Side-chain swaps in a nanobody designed against RecO

The nanobody covers a surface of the DNA repair protein RecO from Oceanospirillales where an arginine-rich strand lies beside helices bearing aromatic and aliphatic side chains. All structures and changes in binding described here come from computation, not experiment.

Target sequence: MQNSSNLTYYVLHRRPYRESSQIVDLFCEKQGRFSALHRVNKKNPALQPFTPYQMQFSGRGDLKYCQHVEINYPSIYSTSSSAVNGGSVKGQFLKGRNLYCGFYLNELIIRLTWKDEPQAELYQVYQQTLLGLLQLENDMQSEPLLRRFEFHLLAVMGYQYNWQQDSDCRDIQANQFYSFDPFSGFNLITVHTHGVPQAQRFPGHALLAIAAEDWQHELSWPVAKHIARLALNPLLGDKPLASRELFKKL

Starting nanobody: QVQLQESGGGLVQAGGSLRLSCTASGRTFSPPLMGWFRQAPGKDREFVAAILESSDSTDNAGSVKGRFTISRDNAKNTVYLQMNSLKPEDTAVYYCAAFGFDTNGGYRYYLYWGQGTQVTVSS

In silico complex, binder last:
């Protein structure tokens, strides 16, 4: 028997199972990712993505059944200082580009994490990122939220980058340029550096701005995006992210 | 495998209306997101409209806002695009798309495409 009365669950994906059920892949702070069965009928509608659910589980098989499923917004949904509807985002849905950002987060989690391994920090960042997306007035402001999620995901996978020091443990200098390697981090570019394309020569002041979360710095967005892609692409392999095609970059 | 079947394309005069339909079949009977893209000759494919399974949440490109309406019949796994006040610049091949989960090939999201249906708006 599991006591889940205090836990919140998000649906990462679902698929049909038999005539009237779904297999749902859930994400929870204490349990990580796991699968469960959900019976769909007029009393139990299909579960939606990006919605916080409270539920319990029953059964003795490998897949347990969802029981007493309710939408239950954690208190952080009520305390936004920038929320469009007066500090609450309860009952709101992701729309437009932000909806596609939500699917992007789910796809990254599905592709890059293991089932049944708790990832409490990643869960918290996921929840905070969804909240941030709900609170945006301008779709373009989603970029810093995506970058924060991506770098936390990379850290969970063992790829923690030091944005204040290079690979030789020397401080990053605002007036110098650095290349990025997914395994060694930032490398100072010198006259002896070869094979680094101009677009991958990152100015130190942009790196320091990203470290300080100064998203008003003019290069922070494109540099952070480029570094995130350099870090994630080897982990994703040759199969593209399907959600990226929804992302206005088709 | 998921297959998308479009219908409803054709030739129409400017100011006219058309209704496109797209039915999804295969392993995924209720994809969480379905939508329409279009590709005019010599241009890149562009987003037109999308609808979440709940049918309460839709998204439309600015160029078609107020003229095109997307809707969904989840019981039939069908999405509709009602196109009103058509203009010659709406001439394109319209592609249905479904964003769903596929257990074949490694348990991941897929974006599935129809073969497209031609819409031609004459002046």
């Amino acid at each position: 028997m599991q006591n889940s009365s205090n836990l919140t669950y998000y649906v990462l994906h679902r698929r049909p199972y038999r005539e009237s059920s779904q297999i749902v892949d859930l994400f929870c702070e204490k349990q990580g990712r796991f699968s469960a069965l959900h019976r769909v009928n007029k009393k139990n509608p299909a579960l939606q993505p990006f919605t916080p659910y409270q539920m319990q589980f029953s059964g003795r098989g490998d897949l347990k059944y969802c029981q007493h499923v309710e939408i239950n917004y954690p208190s952080i949904y009520s305390t936004s200082s920038s929320a469009v509807n007066g500090g609450s985002v309860k009952g709101q849905f992701l729309k437009g580009r932000n909806l596609y950002c939500g699917f992007y987060l789910n796809e990254l989690i599905i592709r890059l994490t293991w089932k049944d391994e708790p990832q409490a920090e990643l869960y918290q960042v996921y929840q905070q990122t969804l909240l941030g997306l709900l609170q945006l007035e301008n779709d373009m402001q989603s970029e810093p939220l995506l970058r924060r999620f991506e770098f936390h995901l990379l850290a969970v996978m063992g790829y923690q980058y030091n944005w204040q020091q290079d690979s030789d443990c020397r401080d990053i200098q605002a007036n110098q340029f650095y290349s990025f390697d997914p395994f060694s981090g930032f490398n100072l570019i010198t006259v002896h550096t070869h094979g680094v394309p101009q677009a991958q020569r990152f100015p130190g002041h942009a790196l320091l701005a990203i470290a300080a979360e100064d998203w008003q710095h003019e290069l922070s967005w494109p540099v952070a995006k480029h570094i995130a892609r350099l870090a994630l692409n080897p982990l994703l392999g040759d199969k593209p992210l399907a959600s990226r095609e929804l992302f206005k970059k088709l | 495998q998921v297959q998308l079947q479009e219908s409803g394309g054709g030739l129409v005069q400017a100011g006219g209306s058309l209704r496109l339909s797209c039915t999804a079949s295969g392993r995924t009977f209720s994809p969480p997101l379905m939508g329409w893209f279009r590709q005019a000759p010599g241009k890149d494919r562009e987003f037109v409209a999308a609808i979440l399974e709940s049918s309460d949440s839709t998204d439309n490109a600015g160029s078609v806002k107020g003229r095109f309406t997307i809707s969904r019949d989840n019981a039939k796994n069908t999405v509709y695009l009602q196109m009103n006040s058509l203009k010659p610049e709406d001439t394109a091949v319209y592609y249905c798309a479904a964003f769903g989960f596929d257990t074949n090939g490694g348990y991941r999201y897929y974006l599935y495409w129809g073969q497209g249906t031609q819409v031609t708006v004459s002046s």

Residues are numbered sequentially along each chain, not by an antibody scheme. Every swap is in the nanobody, and each candidate is built on and compared with the current lead, initially the starting design.

(1) The first candidate combines L33->T in CDR1, E53->K and D59->S in CDR2, and F99->L in CDR3. L33 and F99 share a hydrophobic target patch around F103 and L246, E53 forms a salt bridge with target R14, and D59 hydrogen-bonds to target Y100. Predicted affinity is far lower. No reliable pose emerges; smaller hydrophobic groups and a lysine facing arginine are both plausible causes.

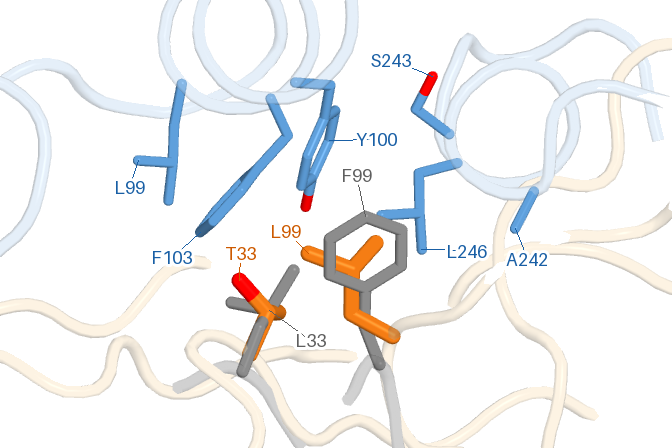
F99->L and L33->T overlaid on the lead's pose near target Y100, F103 and L246, with old side chains gray, new ones orange and target residues blue. In every panel, a dashed line is a polar contact in that particular model; the text counts only contacts that most of the models share.

(2) Next come P32->L, D59->N, F101->H and L111->I. On the target, P32 touches F103, D59 meets G96 and Y100, F101 lies against H13 and R15, and L111 against E245 and L246. The model finds this candidate much less likely to bind. Its placement is uncertain, and no single swap can be blamed from this result.

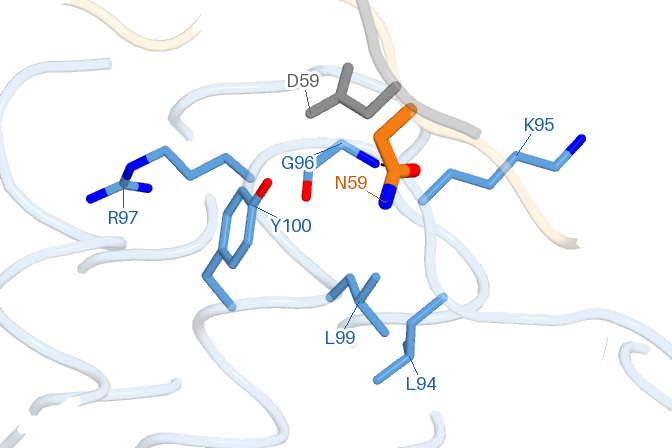
D59->N beside target G96, R97 and Y100.

(3) Y109->W alters a CDR3 tyrosine that hydrogen-bonds to the backbone of target L12 and nestles among H13, N106, E107 and I110. The predicted effect is strongly negative. The nanobody has no dependable pose, perhaps because tryptophan lacks the hydroxyl and is too bulky for this niche.

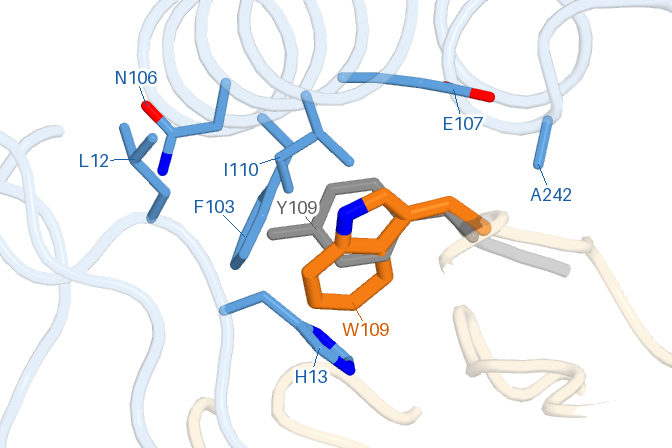
Y109->W among target L12, H13, N106, E107 and I110.

(4) D59->N is now made alone, at the aspartate that rests on target G96 and hydrogen-bonds to Y100. It is predicted to impair binding severely. No clear pose remains. Asparagine is nearly the same size, so the charged carboxylate, a stronger hydrogen-bond acceptor, probably matters. This swap could suffice to explain candidate 2.

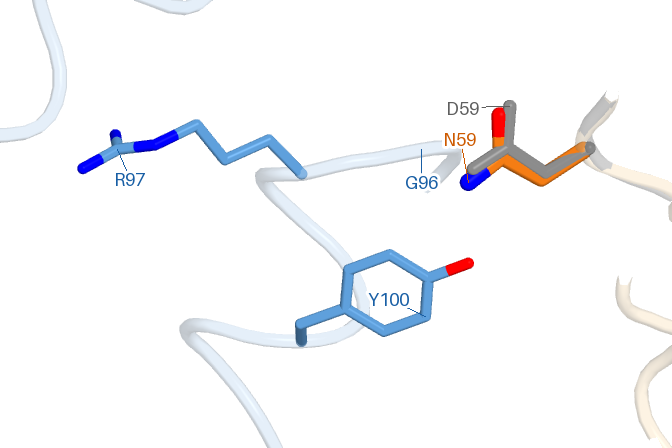
D59->N overlaid on the lead's pose, with target G96, R97 and Y100.

(5) S54->G removes a CDR2 side chain that only grazes target Q48. Predicted affinity is lower. The complex cannot be placed with confidence, and so slight a contact hardly explains the loss; glycine may also loosen the loop.

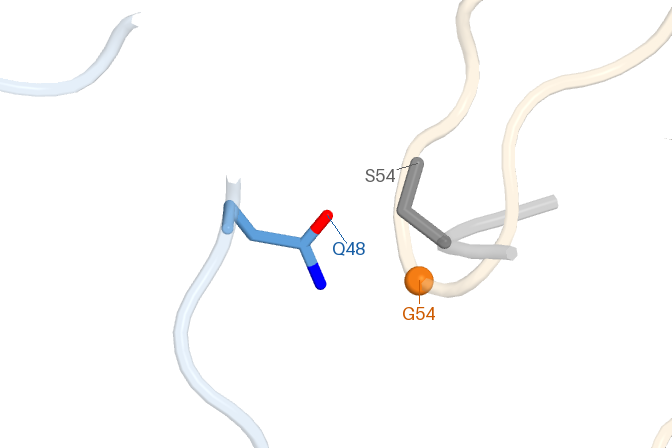
S54->G next to target Q48.

(6) This candidate carries E53->L, D56->G, F101->W and N104->G. E53 pairs with target R14 and F101 touches H13 and R15, while D56 and N104 have no stable partner. By the model, it is less likely to bind. No pose is well defined. Removing the salt bridge or adding flexible glycines could contribute, but the effects cannot be separated.

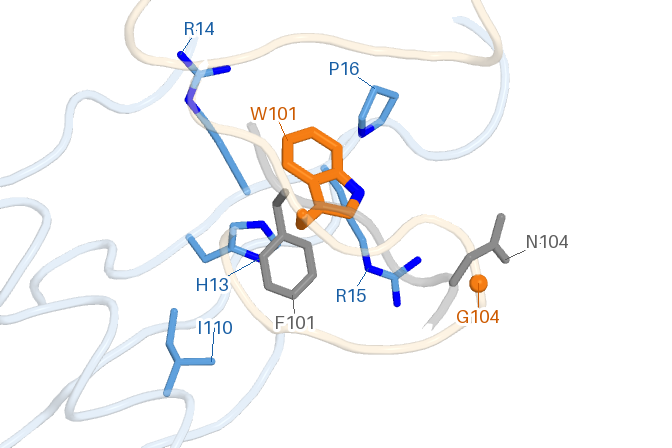
F101->W and N104->G, with target H13, R14, R15 and I110.

(7) S54->T adds a methyl group to the serine at the edge of target Q48. Predicted affinity is essentially unchanged, and the swap is not kept. Threonine contacts target A46 and Q48, but presumably buries too little surface to matter.

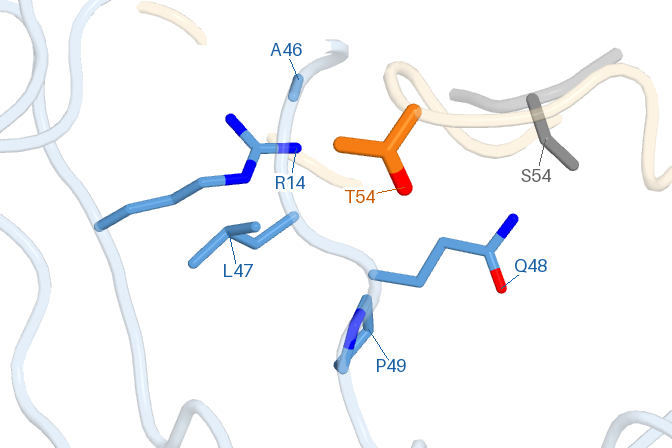
S54->T near target A46, Q48 and P49.

(8) Y107->K replaces a CDR3 tyrosine that brushes target R15 and I110. The swap is predicted to impair binding. The pose becomes uncertain, possibly because lysine brings positive charge close to R15.

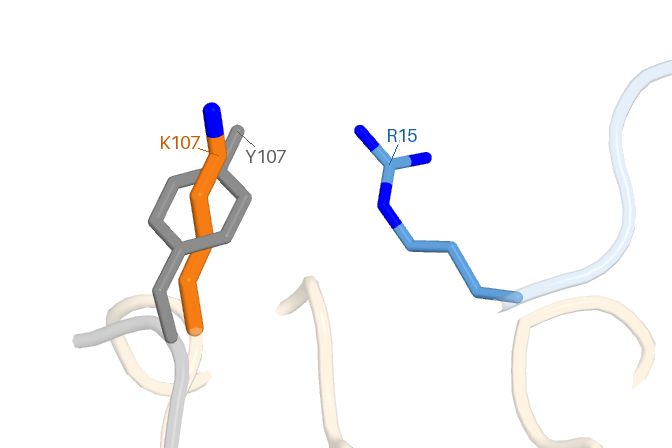
Y107->K beside target R15.

(9) S30->A, S54->G, D59->W and G105->R are made together. S30 and G105 lack steady contacts, S54 skims target Q48, and D59 engages target G96 and Y100. The predicted effect is negative and large. No trustworthy pose results. Loss of the D59 carboxylate is a likely contributor, and S54->G is also unfavorable alone.

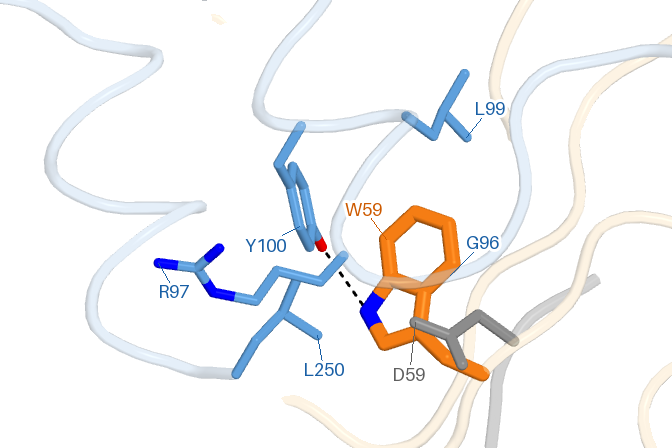
D59->W near target G96, R97, L99 and Y100.

(10) T103->G strips the side chain from a CDR3 threonine lying against target R15. The resulting nanobody is less likely to bind, by the model. It adopts no convincing pose, which may reflect both lost packing and a more mobile loop.

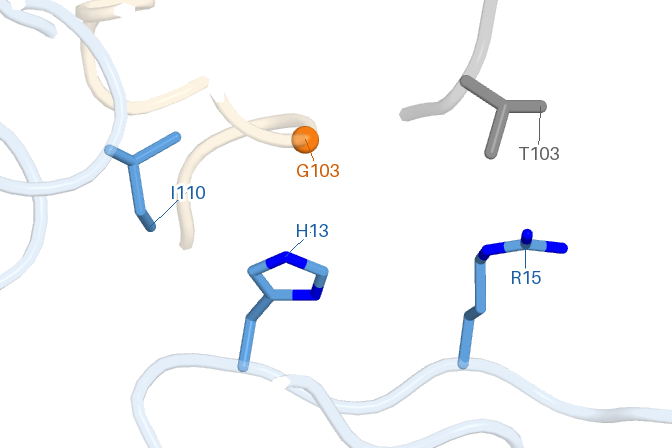
T103->G overlaid on the lead's pose, with target H13, R15 and I110.

(11) G105->L adds bulk at a CDR3 position with no consistent target contact. The predicted effect is neutral, so the starting design remains the current lead. Leucine finds no steady partner either, suggesting that it lies outside the interface.

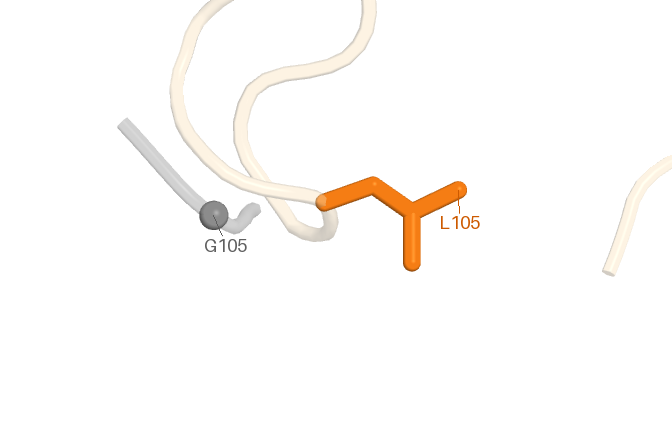
G105->L, with no target residue near enough to be drawn.

(12) S54->F puts an aromatic ring in place of the serine that grazes target Q48. Predicted affinity is higher, and this candidate becomes the current lead. The ring lies against target A46 and Q48, although nanobody L52 loses contact with target F103. Glycine, threonine and phenylalanine together suggest that this site rewards a side chain large enough to cover the neighboring target loop.

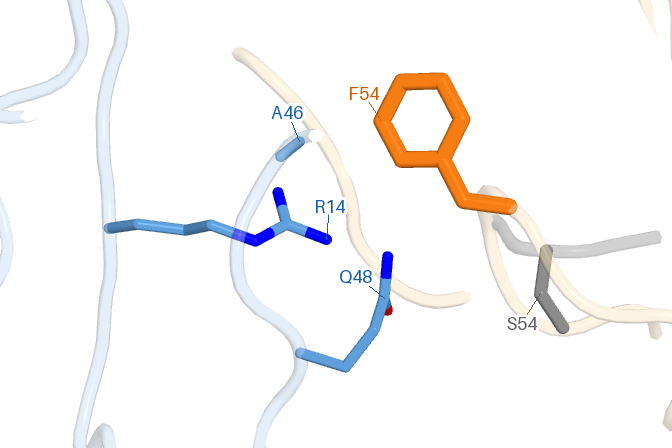
S54->F with target R14, A46 and Q48.

(13) P32->E changes the CDR1 proline that sits on target F103. It is predicted to improve binding greatly and is carried forward. Glutamate keeps the F103 contact while lying along target R14 and forming a salt bridge with it. Nanobody E53 gives up its own bridge to R14, F101 leaves target R15, and S30 now touches R15. Position 32 may simply be the better place from which to pair with R14, since it offers packing and charge pairing together.

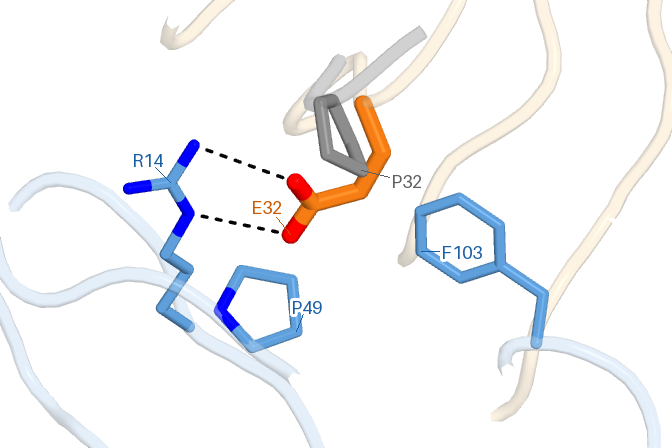
P32->E with target R14, P49 and F103.

(14) F101->W, G105->A, Y107->D and Y110->S all fall in CDR3. In the current lead, F101 touches target H13 and I110; the others make only glancing contacts, G105 with target K239, Y107 with R15 and I110, and Y110 with A242. The model rates this candidate more likely to bind, and all four swaps are kept. W101 spans target H13, R15 and I110, D107 and S110 remain peripheral, and A105 has no steady partner. Nanobody Y109 gains contact with target F103, D59 regains G96, and R108 no longer sits near the like-charged target R111. The broader ring and an acid near R15 may help, but neither is isolated, and F101->W also appears in the unfavorable candidate 6.

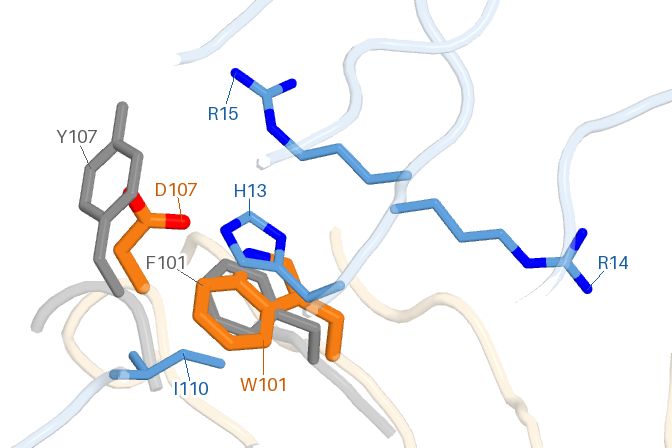
F101->W and Y107->D near target H13, R15 and I110.

(15) W101->Q exchanges the ring covering target H13, R15 and I110 for a polar side chain. The predicted effect is negative, and tryptophan stays. Glutamine touches target H13 and R14 and hydrogen-bonds to the R14 backbone, but abandons R15 and I110. Among other shifts, nanobody L33 loses target L246. The new bond apparently does not repay the lost aromatic packing.

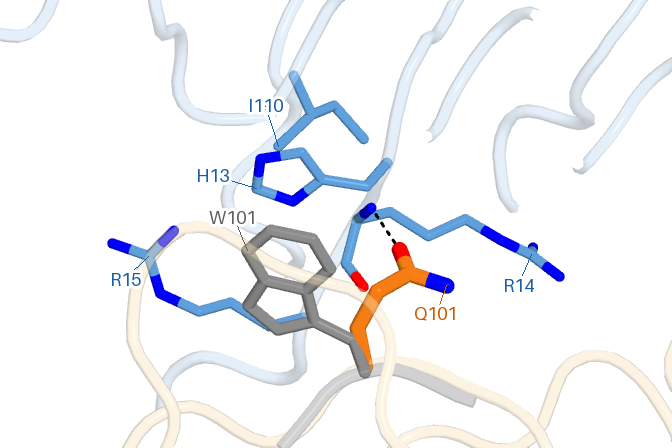
W101->Q with target H13, R14, R15 and I110.

(16) L52->R, F99->I, Y109->V and S110->F are combined. L52 contacts target F93 and L99, F99 lies among target F103, A242, S243 and L246, Y109 bonds to the target L12 backbone, and S110 just reaches A242. Predicted affinity is much lower. No pose is secure. Shrinking two aromatic residues and placing a charge against hydrophobic surface could each be responsible.

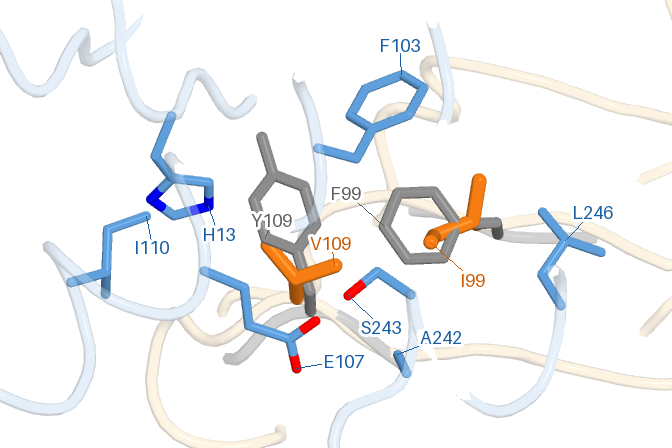
Y109->V and F99->I among target H13, F103, I110 and L246.

The best design overall is candidate 14, carrying P32->E, S54->F, F101->W, G105->A, Y107->D and Y110->S. Its interface is modelled with confidence, and its predicted affinity is far above that of the starting design.

Final nanobody: QVQLQESGGGLVQAGGSLRLSCTASGRTFSPELMGWFRQAPGKDREFVAAILEFSDSTDNAGSVKGRFTISRDNAKNTVYLQMNSLKPEDTAVYYCAAFGWDTNAGDRYSLYWGQGTQVTVSS

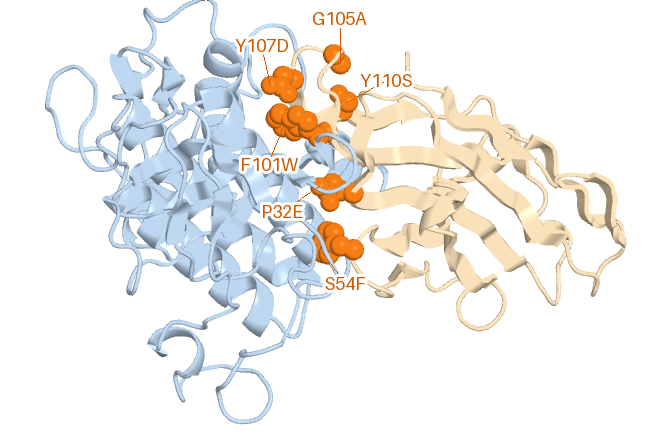
The final complex, with the target pale blue, the nanobody pale orange and side chains that differ from the start as orange spheres.

Against this target, the predictions favor acidic nanobody residues at 32, pairing with target R14, and at 59, accepting a hydrogen bond from target Y100. They favor aromatic rings at 54, which finally contacts target R14, Q48, P49 and F93, and at 101, across target H13, R15 and I110. Position 109 prefers tyrosine for its bond to the target L12 backbone, and threonine at 103 usefully covers target R15. Nanobody L33, L52 and F99 supply hydrophobic contact with the target helices, though they are changed only in combinations. The predictions argue against neutralizing D59, enlarging Y109, making position 101 polar, placing glycine at 54 or 103, and adding positive charge near target R15.